# Tuning a nanobody against a Paenibacillus mRNA interferase

The target is an mRNA interferase from Paenibacillus, a member of a class of bacterial enzymes that cut messenger RNA. The site in question combines several strands, their neighbouring loops and a short stretch of helix.

Target sequence: MAVAMEQLMNKEVKRLDMWNANLGPKRGSVQSGQRPIVVLGNDIGNKYSPVVIVAPVTSKVKKPLPTHVKVSSEEVGLYDDSIILLEQIMTIPKDQLDFKITELPKKFNDAIVKAIGISLSM

The binder is a 118-residue nanobody that starts as: EVQLVESGGGLVQPGRSLTLSCAASGFTFEDTYSGWYRQAPGKQRELVAAINRGRINYADSVKGRFTISRDNAKNSIYLQMNSLRPEDTALYYCARILLREDMIDVVWGQGTQVTVSS

Modelled complex:
Amino acid sequence: MAVAMEQLMNKEVKRLDMWNANLGPKRGSVQSGQRPIVVLGNDIGNKYSPVVIVAPVTSKVKKPLPTHVKVSSEEVGLYDDSIILLEQIMTIPKDQLDFKITELPKKFNDAIVKAIGISLSM
Amino acid sequence: EVQLVESGGGLVQPGRSLTLSCAASGFTFEDTYSGWYRQAPGKQRELVAAINRGRINYADSVKGRFTISRDNAKNSIYLQMNSLRPEDTALYYCARILLREDMIDVVWGQGTQVTVSS
């Protein structure tokens, strides 16, 4: 228990990081399995909390929604063009983070904030 | 079918340099997301450097000291590690990352040990 908690506290997780994460088993249309996520939470929480607030990333073709943020493969270093699903914001334990893929360019922050606002009626 | 073979690790003194190499078979590095990760005892595997097409990304702890490069003719990527510190001691892995439709497929090499010690 104590060693696992220290390992979780030693993870260097930052807002706008993209990590491979295990989102667990399939539960309807909720994004599941091993997939990229984008870290949305503030860096104080990312440093001190055993959980992180994230949104999943998919390259599947989906009906466009205003809660989607498109990212080109070239912009983020992924193989396929992808979308960030801000309608599926979730909290996951840090131990479900596997490895850091990349850092999302900071220019995406405004689009992400807008999509979060739409998703949550802000 | 897809294989990654790392080489170039070893024992070195602080302040010295090493070059790691990773040769690929079964795919070409030119159009892939590929890079170097490392894992120290008791820590999680962490990104060191990655290259995708023309974009390069470095961990903050290695910026200015490490350089990733790609040689398409040899189908290889390299990590030039300068000004090595004891904190750089780790097993260094070459990786290729493929993200497709709810799947992430990572190919890891076997790793090459880098030990920085007096």

Numbering runs sequentially along each chain, without an antibody scheme. At the outset, the binder's CDR1 and CDR2 loops sit around target G77 and T102, while CDR3 reaches target R35, K60 and Y79. The binder's framework meets target F99 and K100.

All structures and outcomes here are computational predictions, and real binding may differ. Each mutant carries one mutation in the parent, meaning the best binder design so far.

## CDR2 and the base of CDR3

How does N52S affect recognition of the target?

Prediction: Recognition improves greatly. In CDR2, N52 rests against target G77 and hydrogen bonds to its backbone, whereas serine only grazes it. Elsewhere, new hydrogen bonds link binder Y33 to target T102, binder D102 to the target S59 backbone, and the backbones of binder L99 and target D80. Binder E101 gives up its bond to target S59. The smaller side chain may let the other loops settle more favorably. This mutant becomes the parent.

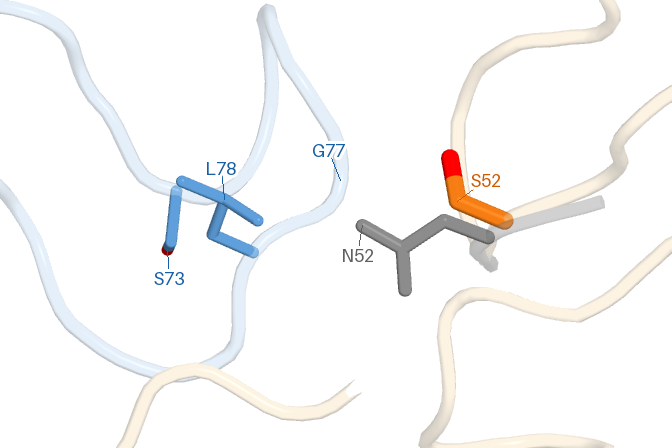
N52S near target S73, G77 and L78, with the old side chain in gray, the new one in orange and target residues in blue. These views use one predicted model apiece and draw its polar contacts as dashes; the text goes by what most predictions agree on, which may be fewer bonds.

Should the I97Y mutant bind worse than the parent?

Prediction: Yes, worse. At the base of CDR3, both isoleucine and tyrosine lie against target F99, but the mutant loses a hydrogen bond between binder R55 and target T102. The larger ring finds no new partner and may shift the binder instead. I97 stays.

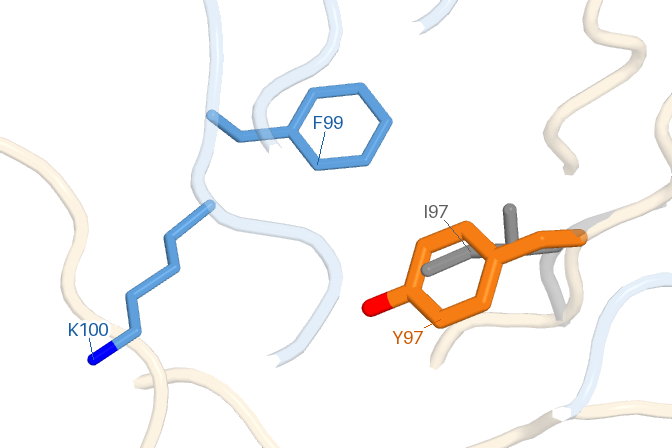
I97Y beside target F99 and K100.

## CDR3 along the target's strands and loops

Would dropping D102T mean missing a better binder?

Prediction: No, binding declines. In CDR3, D102 forms a salt bridge with target R35, hydrogen bonds with target T58 and S59, and leans on target K60. Threonine still touches K60 and reaches R35 through its own backbone, but the salt bridge and the bonds to T58 and S59 disappear. A neutral side chain probably suits this positive patch less well.

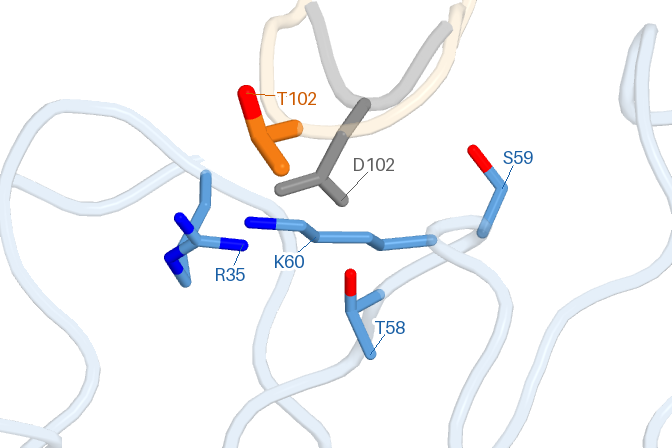
D102T among target R35, T58, S59 and K60.

In what direction, if any, does D102E move binding?

Prediction: Downward. Glutamate keeps the negative charge and forms salt bridges with both target R35 and K60, yet loses aspartate's hydrogen bonds to target T58 and S59. Charge alone therefore seems insufficient. One extra methylene may carry the carboxylate past the spot where it fits the loop.

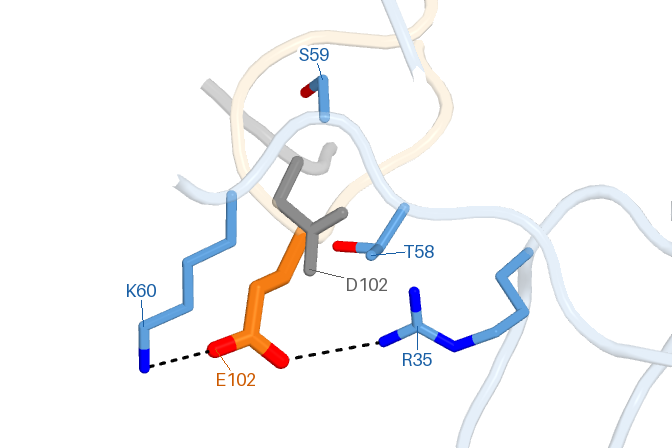
D102E with target R35, T58, S59 and K60.

Does D102M reduce binding?

Prediction: Yes, it reduces it. Methionine makes only glancing contact with target R35 and replaces none of aspartate's polar interactions. The backbone bond between binder L99 and target D80 also goes. A long, nonpolar side chain appears to offer little here, and the parent keeps D102.

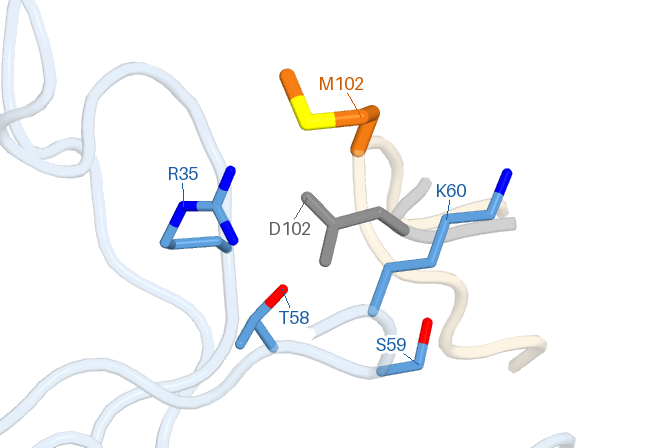
D102M near target R35, T58, S59 and K60.

Does I104E make a better or a worse binder?

Prediction: A much worse binder. Further along CDR3, I104 nestles against target N20, Q34 and P36. The glutamate cannot be placed reliably, so its contacts offer no explanation. One possibility is that a charge is costly to bury where a hydrocarbon sits in the parent.

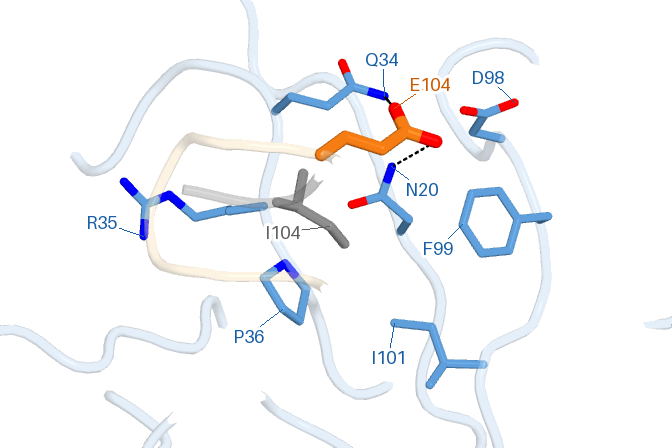
I104E with surrounding target residues, including N20, Q34, P36 and I101.

## Around target G77 and Y79

What does L98R do to recognition of the target?

Prediction: Recognition improves. Leucine and arginine at this CDR3 position both rest on target Y79, and binder I104 gains contact with target R35. Arginine can lay its long chain along an aromatic ring while keeping its charged tip in water. That may help, although the contacts change too little to settle the reason. L98R joins N52S in the parent.

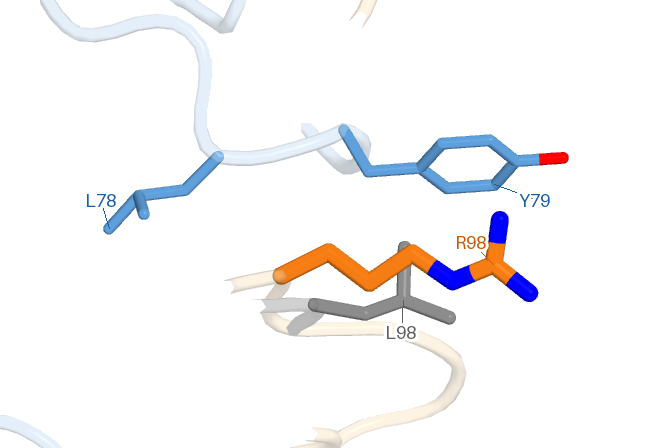
L98R beside target L78 and Y79.

Should we expect T32Y to bind worse than the parent?

Prediction: Yes, much worse. In CDR1, T32 only brushes target G77, while tyrosine reaches target Y79. However, binder R100 loses its contact with that ring, binder Y33 no longer packs against target T102, and binder L99 loses its backbone bond to target D80. The added bulk seems to displace more useful interactions than it supplies.

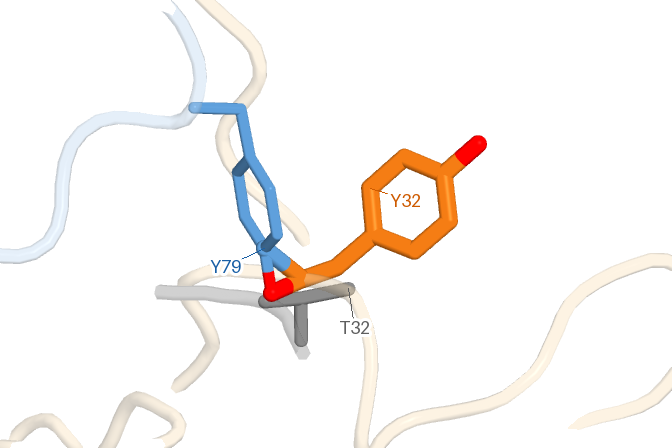
T32Y beside target Y79.

If we set Y33L aside, do we miss a better binder?

Prediction: Yes, it binds better. In CDR1, Y33 touches target L78, I101 and T102 and hydrogen bonds to the latter two. Leucine gives up those bonds but packs against target G77, I101 and T102, and its backbone now bonds to that of G77. Framework residue D60 also gains a salt bridge with target K14. A compact hydrophobic side chain may let the backbones approach more closely. Y33L is carried forward.

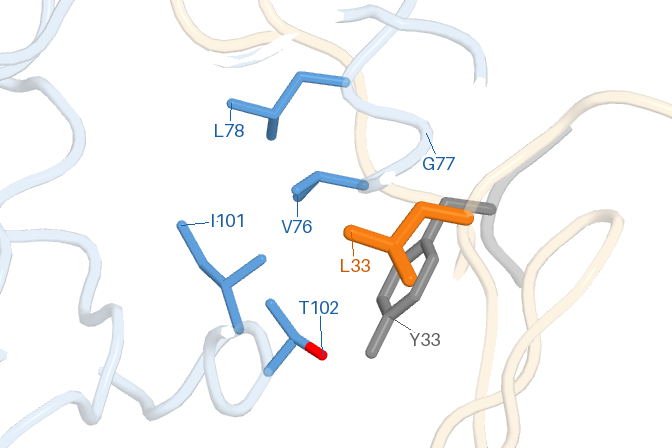
Y33L among target V76, G77, L78, I101 and T102.

## Beside the helix and its adjoining loop

Which way, if any, does R53D shift binding?

Prediction: Neither way; it stays about level. In CDR2, R53 scarcely reaches target E74, and aspartate has no lasting contact with the target. Tolerance of a charge reversal suggests that this position contributes little. The parent is unchanged.

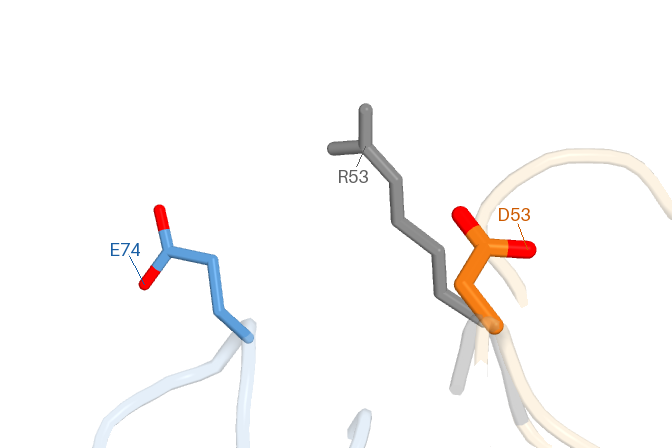
R53D near target E74.

Does T32S weaken binding?

Prediction: No, binding holds. Removing threonine's methyl group ends its faint contact with target G77, and serine finds no steady partner. Together with T32Y, this suggests that the position tolerates trimming more readily than added bulk. T32 stays.

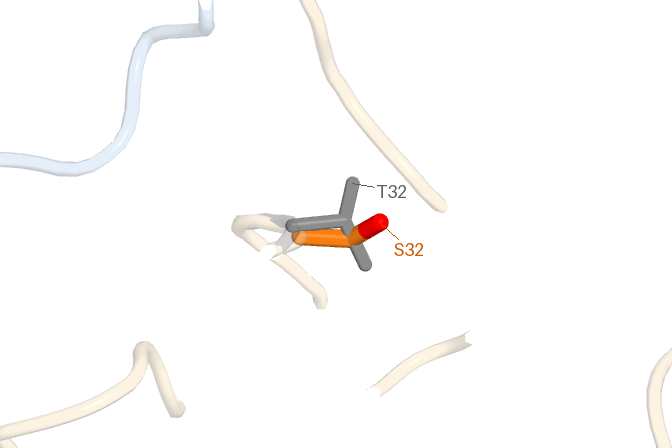
T32S, with no target residue close enough to be drawn.

Is the R100V mutant a better or a worse binder?

Prediction: Neither; it stays comparable. Valine lies against target Y79 just as the CDR3 arginine does. The contact apparently needs neither a positive charge nor a long side chain. With no clear gain, the parent keeps R100.

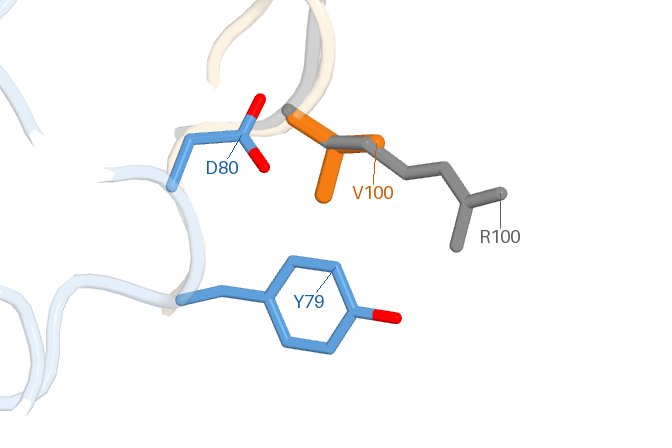
R100V beside target Y79 and D80.

How does recognition respond to R53S?

Prediction: It looks essentially the same. Serine loses arginine's marginal contact with target E74 and makes no stable replacement. Positive, negative and neutral side chains all fare similarly here, as expected of a position facing mostly solvent. R53 remains.

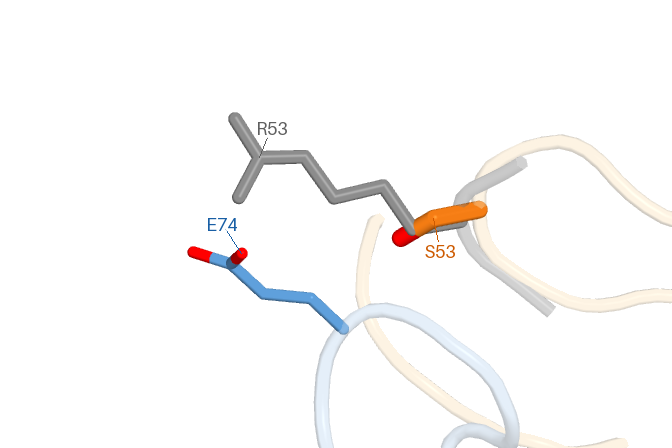
R53S near target E74.

## CDR3 and CDR1 across the site

Should I104V bind worse than the parent?

Prediction: Yes, far worse. In this parent, I104 contacts target N20 and P36. Valine keeps both and adds target F99 and I101, but binder L99 loses its backbone bonds to target L78 and D80 and its contact with target S59. CDR3 may shift to seat the shorter side chain, so extra local contact comes at a cost elsewhere in the loop.

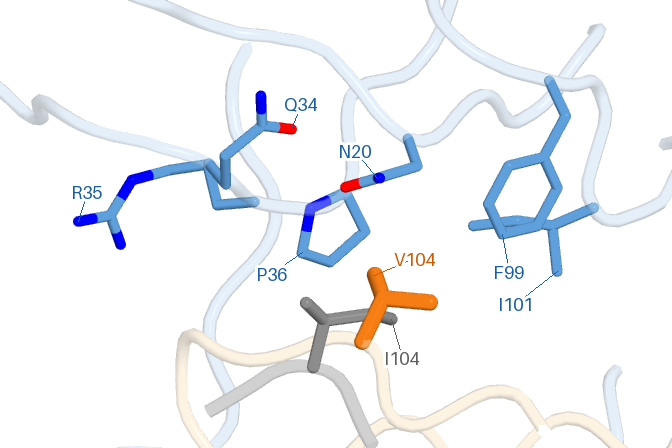
I104V with target residues including N20, P36, F99 and I101.

Would leaving out D102S cost us a better binder?

Prediction: No, binding declines sharply. Serine preserves hydrogen bonds to target T58 and S59 and adds one to the target K60 backbone, but loses the salt bridge to target R35. Binder L99 also loses its backbone bond to target L78. This complements D102E: neither the hydrogen bonds nor the charge seems sufficient alone, and aspartate supplies both.

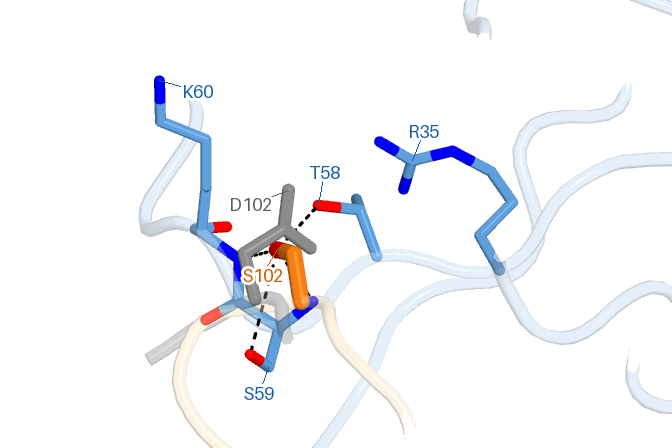
D102S among target R35, T58, S59 and K60.

In what direction, if any, does L99I take binding?

Prediction: Steeply downward. In CDR3, L99 fits against target P36, S59 and L78 while its backbone pairs with those of target L78 and D80. Isoleucine still touches P36 and L78 but loses S59 and both backbone bonds. It branches closer to the main chain than leucine does, which may obstruct that pairing.

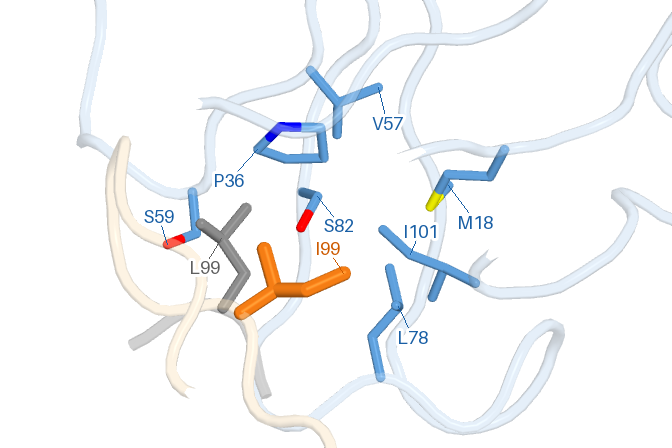
L99I with target residues including P36, V57, S59 and L78.

Does L33I reduce binding?

Prediction: Yes, greatly. Isoleucine keeps contact with target G77 and I101 and trades target T102 for L78. The backbone bond to G77 disappears, as does the one between binder L99 and target L78. Again, branching beside the main chain may hold the backbones apart, even though side-chain size is unchanged.

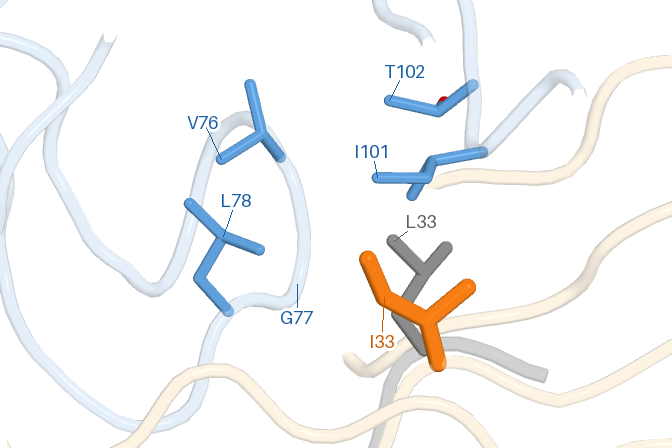
L33I among target V76, G77, L78, I101 and T102.

Does I104Q turn the parent into a better or a worse binder?

Prediction: A far worse binder. Glutamine hydrogen bonds to target N20 and touches target Q34, but gives up isoleucine's packing against N20 and P36. Binder L33 and I97 each lose some packing, and binder D60 loses its salt bridge to target K14. The new polar bond apparently cannot replace isoleucine's hydrophobic fit.

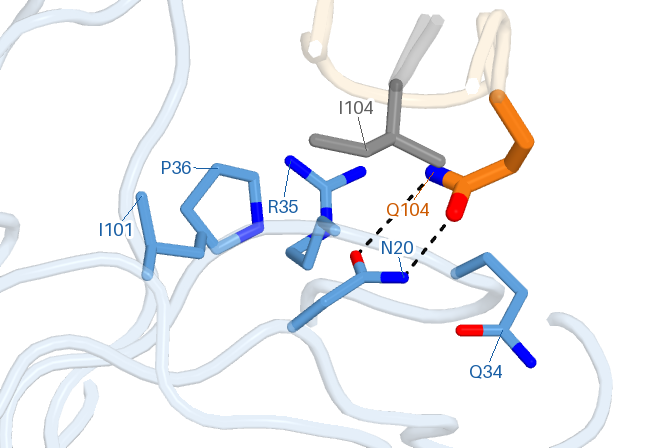
I104Q near target N20, Q34, R35, P36 and I101.

What effect does R100K have on recognition?

Prediction: Recognition is essentially unchanged. Lysine keeps both the positive charge and arginine's contact with target Y79. Since valine also fares similarly, some contact with the ring may be all this position offers. The parent keeps R100.

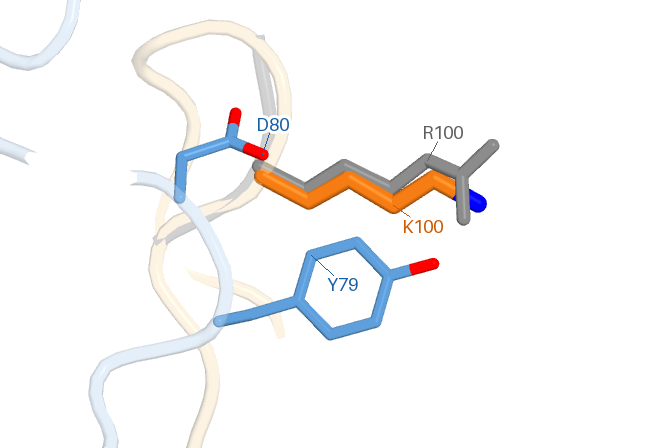
R100K beside target Y79 and D80.

## The whole interface

The best design carries N52S, L98R and Y33L. It is predicted to bind far better than the starting nanobody, and its interface is modelled with confidence.

Final sequence: EVQLVESGGGLVQPGRSLTLSCAASGFTFEDTLSGWYRQAPGKQRELVAAISRGRINYADSVKGRFTISRDNAKNSIYLQMNSLRPEDTALYYCARIRLREDMIDVVWGQGTQVTVSS

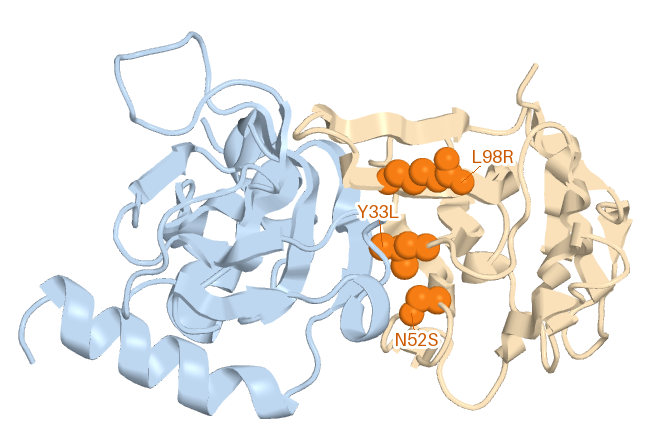
The final complex, with the target in pale blue, the binder in pale orange and the side chains changed by Y33L, N52S and L98R as orange spheres.

## What this target wants from a binder

The predictions favor an interface carried by binder positions 33, 99, 102 and 104. Leucines at 33 and 99 combine hydrophobic packing with backbone bonds to the target loop from G77 to D80. Aspartate at 102 has both the charge for target R35 and the length for target T58 and S59. Isoleucine at 104, against target N20 and P36, fares far better than the smaller, polar or charged replacements tried.

Around that core, the predictions prefer a small serine at binder position 52, arginine at 98 beside target Y79, and isoleucine over tyrosine at 97. Binder positions 53 and 100 accept varied side chains, while 32 accepts threonine or serine. Binder Y37, V106 and W108 also cover target F99, though their preferences are untested.

The predictions argue against a bulky ring at binder position 32, branching next to the backbone at 33 or 99, and giving up either charge or fit at 102. Above all, they favor side chains that preserve backbone pairing with the target loop, even when an alternative offers an extra contact.